# Mutational analysis of a minibinder against a Streptomyces GntR-type protein

The target is an HTH gntR-type domain-containing protein from Streptomyces.

Target sequence: MIEIDRDSITPMYVQLASALRERIRRGEIPVGRRIPSHYELEQETGGAVSRRTIKSAIEVLATEGIVQGVQGKGVFVIALPEHPPADPSEGDESAD

Starting binder sequence: MYQREIAEKIDNRYQEKGLADESFYRRILRDLEEEAEEAREEDDEDFLSFLEVQIEFFREKLQ

Predicted complex (target, then binder):
């Protein structure tokens, strides 16, 4: 169950993204597993969020490199959130 | 997009961070095999088929 606070100044899609990120961090949704569908997320929030809000939350996670959508199959966890967003320089690009 | 693209992305991402070791592959396999068992119980053949492709990818990494 995901609690969304409509009275918070934090946008609902950010709240949802945070809830999903935490589940992934805790190993509740393992790497390689599909995250809950749009329908399931609507139910888990008690109908508090629209499909558009869910899509925005997923896009946040995808931008962070945590999930990836697969057409016709759903959205999948591809990495654990290690902590706050990774430093771009951690790619070892400057380590000649 | 091929069905094993997700497994390849996971593998590539963990290799870039130096975290793709035997322990990691065994853990992913165990979690995927459990998920496949759940999909089988739910008669979700489409998802099961997708999971089996991911499982096979990571099994090859342990060989």
């Amino acid at each position: 169950m995901i609690e969304i606070d409509r009275d918070s100044i934090t946008p609902m899609y950010v709240q949802l993204a945070s809830a999903l990120r935490e589940r992934i961090r805790r190993g509740e949704i393992p790497v390689g597993r599909r995250i809950p569908s749009h329908y399931e997320l609507e139910q888990e929030t008690g109908g508090a969020v629209s499909r558009r809000t869910i899509k925005s939350a997923i896009e946040v996670l995808a931008t962070e490199g945590i999930v990836q959508g697969v057409q016709g199959k759903g959205v999948f966890v591809i990495a654990l959130p290690e902590h706050p967003p990774a430093d771009p320089s951690e790619g070892d690009e400057s380590a000649d | 997009m091929y069905q094993r693209e997700i497994a390849e992305k996971i593998d590539n991402r963990y290799q870039e961070k130096g975290l793709a070791d035997e322990s990691f592959y065994r853990r992913i396999l165990r979690d995927l095999e459990e998920e496949a068992e759940e999909a089988r119980e739910e008669d979700d053949e489409d998802f099961l088929s997708f999971l089996e492709v991911q499982i096979e990818f990571f099994r090859e990494k342990l060989q």

All structures and binding effects are computed, and none has been tested experimentally.

(1) D31N changes binder Asp31, which lies in helix 2 against target Pro30. Relative to the starting design, the mutation is a large predicted gain for binding. Asn31 adds packing on target Arg33 and a hydrogen bond to the target Val31 backbone, probably because its amide can donate a hydrogen where a carboxylate cannot. This variant becomes the reference, the design on which further mutations are made.

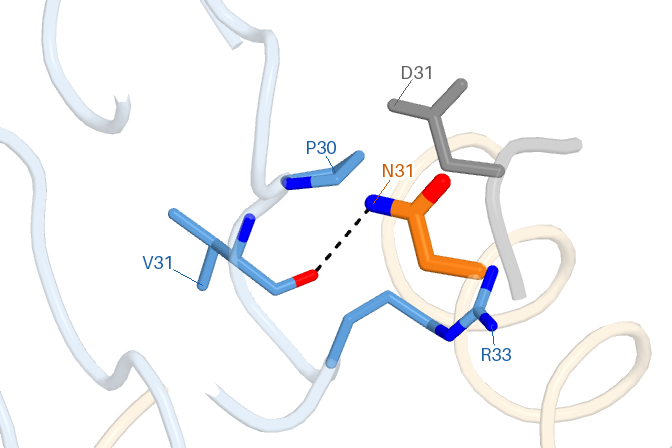
D31N beside target Pro30, Val31 and Arg33, with the old side chain gray, the new one orange and target residues blue. The close-ups each come from a single predicted structure, whose polar contacts are dashed; a bond that most other predictions lack is treated as absent in the text.

(2) L51Q replaces a helix 3 leucine that packs on target Phe76. The variant is modeled as a poorer binder and is dropped. Gln51 only grazes Phe76, suggesting that a polar amide covers this aromatic ring less well.

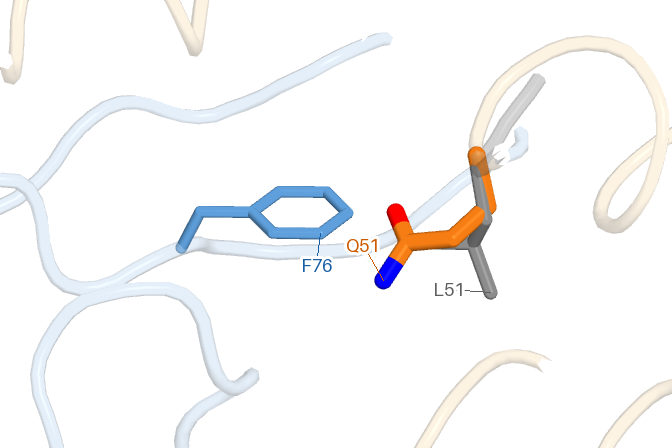
L51Q beside target Phe76.

(3) E38L replaces a helix 2 glutamate that forms a salt bridge with target Arg33. Applied to the reference, it is predicted to be about neutral and is not retained. Leu38 hardly reaches Arg33, so the bridge appears dispensable, perhaps because binder Glu35 also pairs with that arginine.

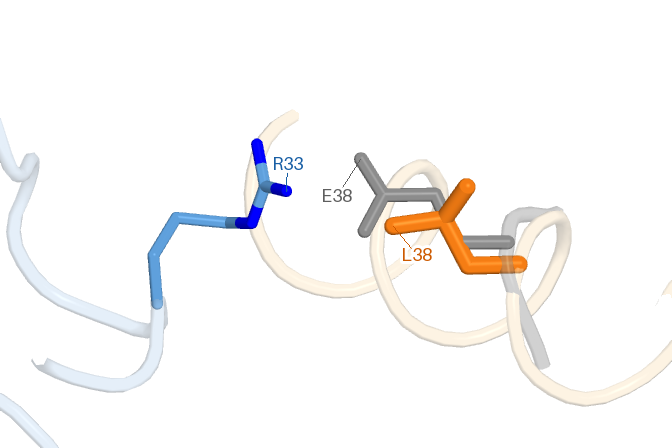
E38L beside target Arg33.

(4) Y2E and E35R alter Tyr2, a loop residue resting on target Lys73, and Glu35, which in helix 2 forms salt bridges with target Arg33 and Arg34. Adding both should make binding much weaker, and they are discarded. No reliable bound arrangement emerges. Repulsion between Arg35 and the target arginines is plausible, but Y2E may contribute.

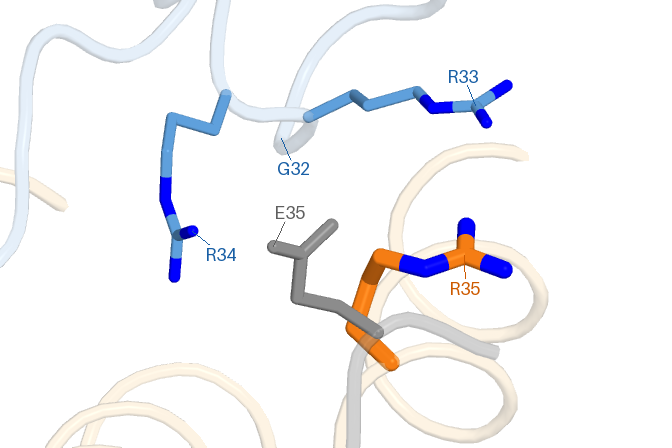
E35R beside target Gly32, Arg33 and Arg34.

(5) R27E reverses the charge of a helix 2 residue touching target Asp96. In this variant, the predicted interaction is essentially preserved, and the reference stands. Glu27 has no persistent partner, implying that the contact with the target's C-terminal residue matters little.

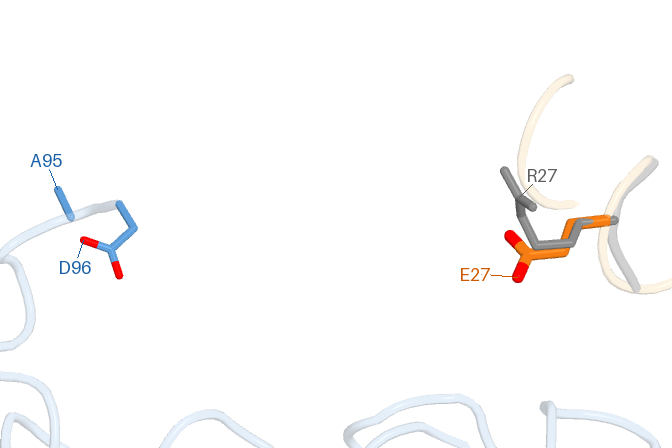
R27E beside target Ala95 and Asp96.

(6) Consider N31G, which removes the side chain engaging target Pro30, Arg33 and the Val31 backbone. Predicted affinity is sharply lowered, so Asn31 stays. The binder cannot be placed with confidence. Glycine offers neither the packing nor the amide, and may also loosen helix 2.

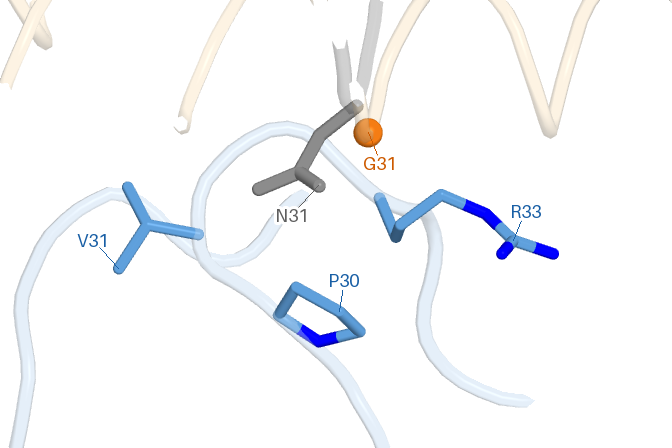
N31G beside target Pro30, Val31 and Arg33.

(7) Y14M and K17R change two helix 1 residues that hydrogen-bond to the target Leu80 backbone. Tyr14 also packs on target Ala79, and Lys17 pairs with target Glu82. The combination is a predicted loss for binding and is rejected. Arg17 keeps the salt bridge, but Met14 makes no lasting contact. Both Leu80 bonds disappear, as does the backbone bond from binder Asn31, and any of these losses could matter.

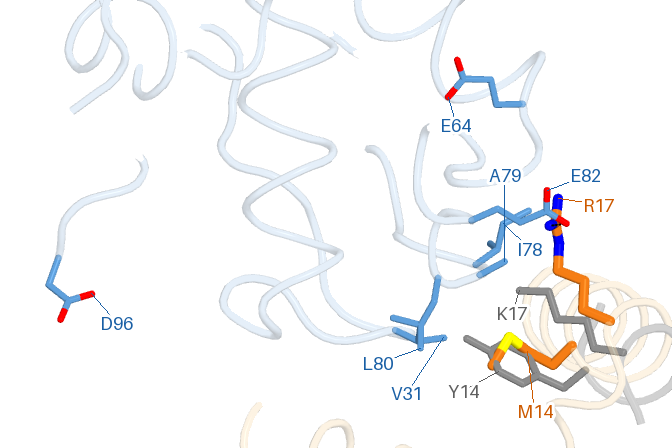
Y14M and K17R near target Ala79, Leu80 and Glu82.

(8) K9A and E56Q replace Lys9, which packs from helix 1 on target Ile78, and Glu56, a helix 3 residue with no regular target contact. The variant is modeled as an improved binder and becomes the reference. Ala9 still touches Ile78, Gln56 remains uninvolved, and binder Tyr2 gains a hydrogen bond to target Lys73. A small, helix-favoring alanine may suit the nonpolar Ile78, although the two mutations cannot be separated.

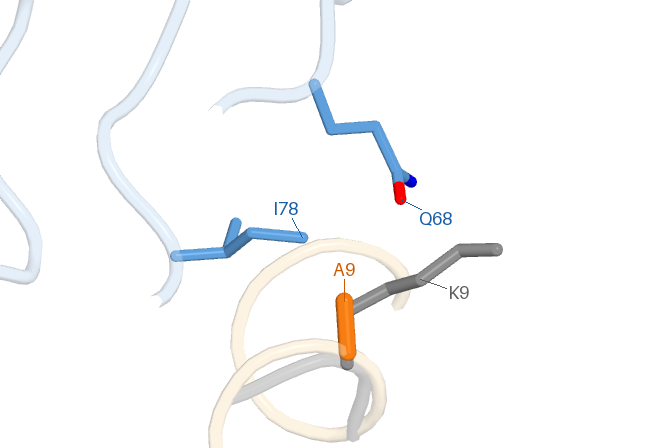
K9A beside target Gln68 and Ile78.

(9) E34Q neutralizes a helix 2 glutamate that only brushes target Arg33 in the current reference. The mutation is predicted to favor binding and is carried forward. Gln34 hydrogen-bonds to Arg33, and binder Glu35 gains a bond to the target Arg34 backbone. A neutral amide may settle more easily among the binder's neighboring glutamates.

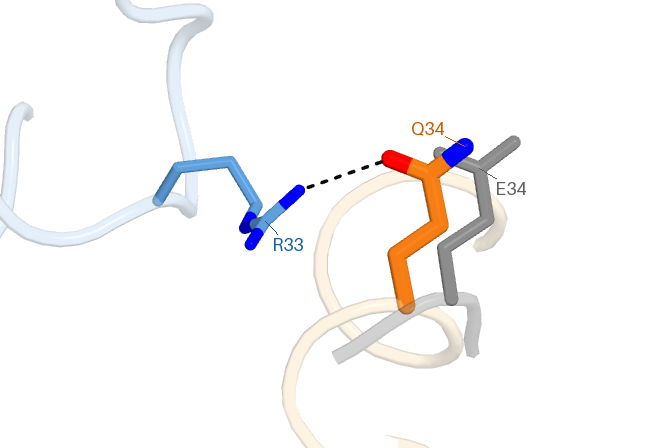
E34Q beside target Arg33.

(10) Y14H and I28M alter two residues that pack on target Val31, one from helix 1 and one from helix 2. Tyr14 also contacts target Ala79 and the Leu80 backbone. Together they should make binding weaker, and the reference stands. Met28 still meets Val31, whereas His14 keeps only Ala79, and binder Asn31 loses contact with target Arg33. This variant alone cannot show which mutation is responsible.

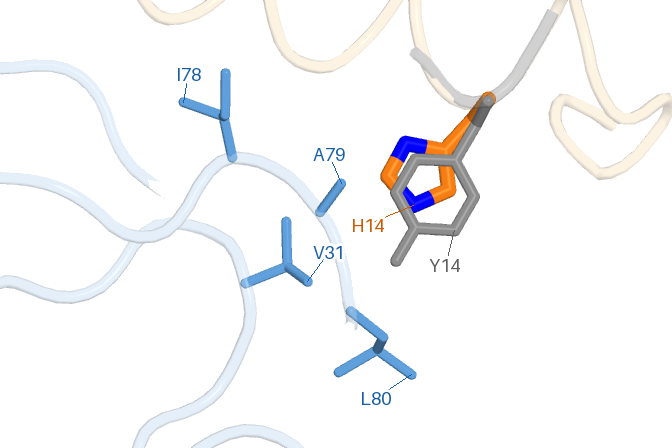
Y14H near target Val31, Ala79 and Leu80.

(11) Y2P and E35M replace Tyr2, on target Lys73, and Glu35, paired with target Arg33 and Arg34. The modeled interaction is greatly weakened, and neither is kept. Pro2 loses Lys73. Met35 packs on both arginines and target Phe76, but the salt bridges and backbone bond are gone, along with the hydrogen bond from binder Gln34. Nonpolar packing probably cannot replace this polar network, though Y2P may share the cost.

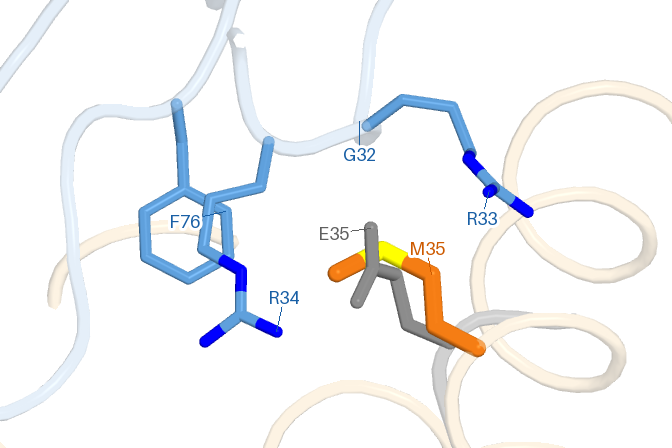
E35M beside target Arg33, Arg34 and Phe76.

(12) Consider I28L with F50M. Ile28 contacts target Val31, while Phe50 in helix 3 packs on target Val70, Lys73 and Phe76. Predicted affinity is greatly lowered, and the pair is discarded. The modeling yields no dependable complex. Losing the broad aromatic ring, the isoleucine's shape, or both could spoil the fit.

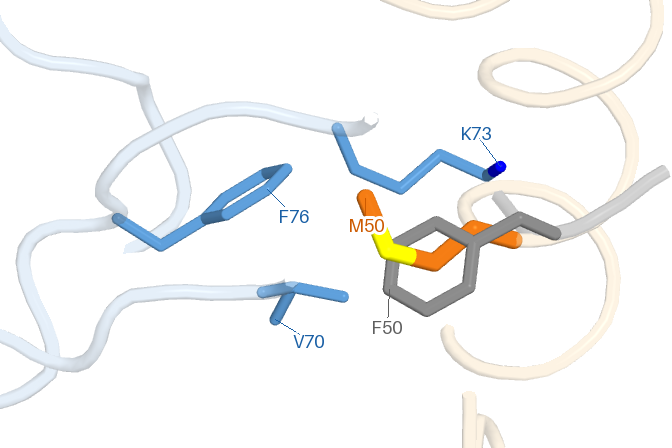
F50M near target Val70, Lys73 and Phe76, with the variant superimposed on the reference pose.

(13) R13Y and F50D replace Arg13, which in helix 1 contacts target Ala79 and hydrogen-bonds to the target Gly65 backbone, and Phe50, seated by target Val70, Lys73 and Phe76. The pair is a large predicted loss and is rejected. The binder's placement becomes uncertain. Burying aspartate against a largely nonpolar surface is probably costly, and tyrosine may not reproduce the arginine's backbone bond.

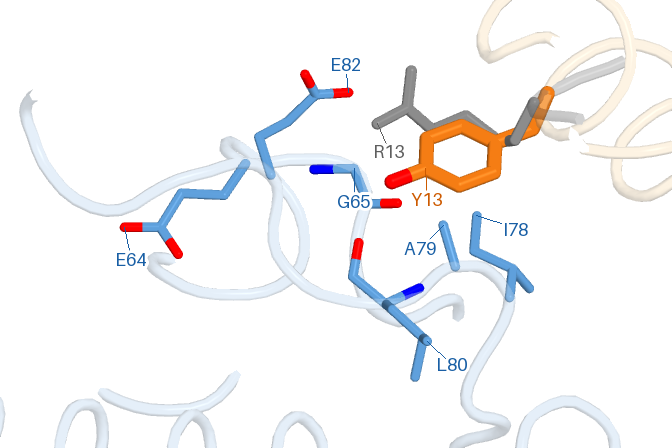
R13Y near target Gly65, Ala79 and Glu82, with the variant superimposed on the reference pose.

(14) E5N and Y14W change helix 1 at Glu5, which packs on target Val70, and Tyr14, which meets target Val31, Ala79 and Leu80. The variant is modeled as a severely compromised binder and is dropped. Asn5 loses Val70, while Trp14 packs on Val31 and Leu80 and bonds to the target Ile78 backbone. Binder Ile6 loses target Gln68 and Val70, suggesting that the bulkier ring, the shorter Asn5, or both shift the helix.

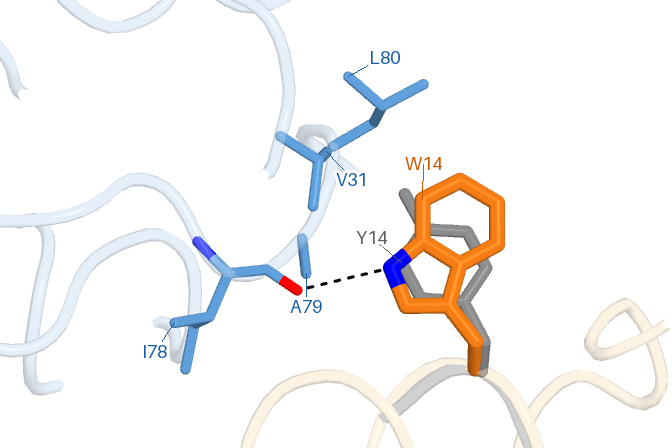
Y14W near target Val31, Ile78, Ala79 and Leu80.

(15) I10S and E35K replace Ile10, which packs from helix 1 on target Val31 and Ile78, and Glu35, the partner of target Arg33 and Arg34. Applied to the reference, they strongly disfavor binding in the prediction and are not retained. No trustworthy pose is found. Serine likely leaves a nonpolar gap, and lysine would face like charges, so either could be responsible.

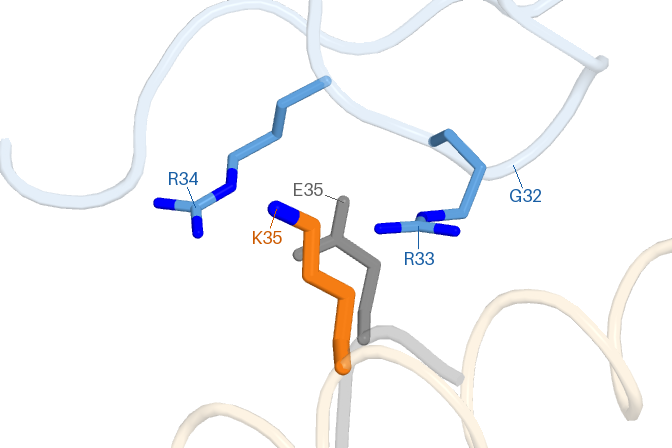
E35K near target Arg33 and Arg34, with the variant superimposed on the reference pose.

(16) D46G and F47Y alter helix 3, where Asp46 forms a salt bridge with target Lys73 and Phe47 packs on target Arg34, Lys73 and Phe76. Adding them should make binding weaker, and the reference stands. Tyr47 gains a hydrogen bond to Arg34, but both positions largely lose Lys73, and binder Gln34 and Glu35 each lose a hydrogen bond. The new bond apparently does not offset these losses.

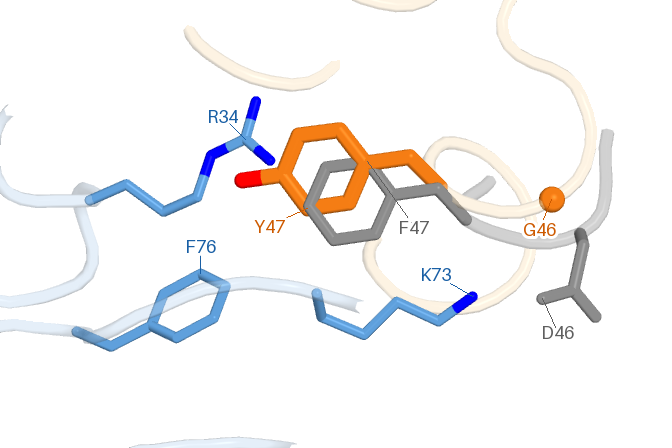
D46G and F47Y near target Arg34, Lys73 and Phe76.

(17) Y14H and R27E change Tyr14, which engages target Val31, Ala79 and Leu80, and Arg27, now without a stable target partner. The predicted interaction is strengthened, and this variant becomes the reference. His14 touches only Ala79 and Glu27 has no steady contact, so the contacts do not explain the gain. R27E was neutral on an earlier reference, but neither mutation is isolated here.

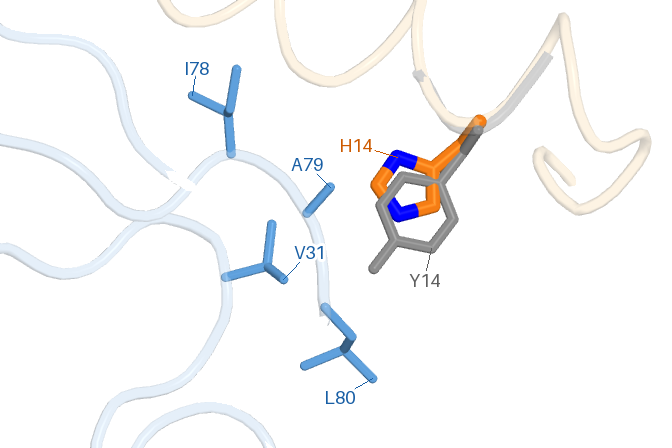
Y14H near target Val31, Ala79 and Leu80.

(18) Consider I28M with Q54M. Ile28 packs on target Val31, and Gln54 in helix 3 has no consistent target contact. Predicted affinity is sharply lowered, and both are discarded. Met28 retains Val31 and Met54 gains no partner, while binder Glu5, Ala9 and Leu51 lose target Val70, Ile78 and Phe76, respectively. Such scattered losses suggest altered packing of the helices.

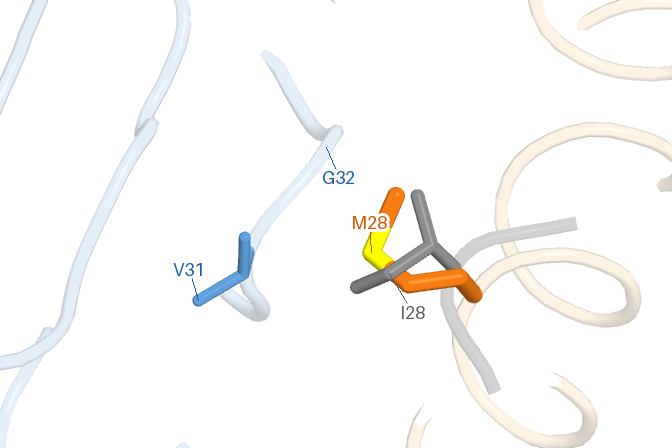
I28M beside target Val31 and Gly32.

(19) I28M alone replaces the isoleucine against target Val31. It is a predicted loss for binding and is not kept. Met28 still reaches Val31, but binder Asn31 loses its packing on target Pro30 and Arg33, and binder Gln34 loses its hydrogen bond. The compact, branched isoleucine may hold helix 2 in place better, which could also account for the decline in variant 10.

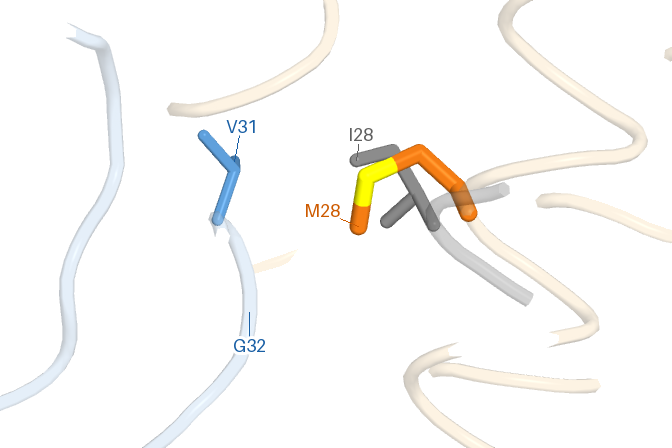
I28M beside target Val31 and Gly32.

The best design overall is variant 17, which carries K9A, Y14H, R27E, D31N, E34Q and E56Q. It is predicted to bind far better than the starting design, and its interface is modeled with confidence.

Final binder sequence: MYQREIAEAIDNRHQEKGLADESFYREILRNLEQEAEEAREEDDEDFLSFLEVQIQFFREKLQ

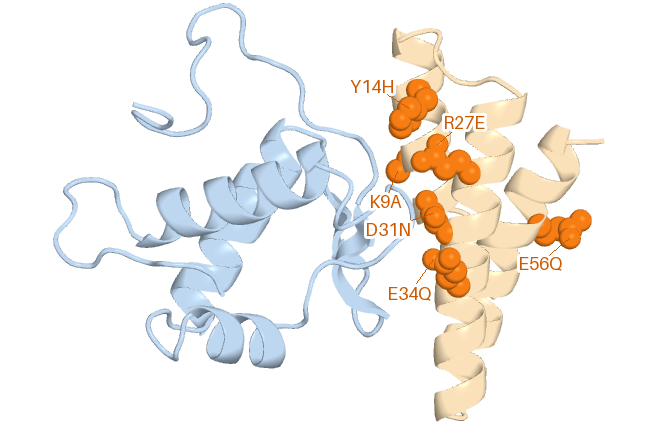
The final complex, with the target pale blue, the binder pale orange and side chains that differ from the start as orange spheres.

The predictions favor polar partners along the target loop from Pro30 to Arg34. The clearest preferences are asparagine at binder position 31, bonding to the target Val31 backbone, and glutamine at 34, bonding to target Arg33. Glutamate at 35 also appears important, although it is only ever changed alongside another residue. Binder Glu38 is replaceable.

Against target Val31, Val70, Phe76 and Ile78, the favored design presents nonpolar side chains: isoleucine at 6, 10 and 28, alanine at 9, phenylalanine at 47 and 50, and leucine at 51. Single mutations support only Ile28 and Leu51 directly. At the edges, binder Asp46 pairs with target Lys73, Arg13 and Lys17 pair with target Glu82, and histidine suffices at 14 against target Ala79.

The predictions argue against glycine at binder position 31, methionine at 28 and glutamine at 51. More tentatively, they disfavor a positive or nonpolar residue at 35, tryptophan at 14, a small polar residue at 10 and loss of the aromatic ring at 50.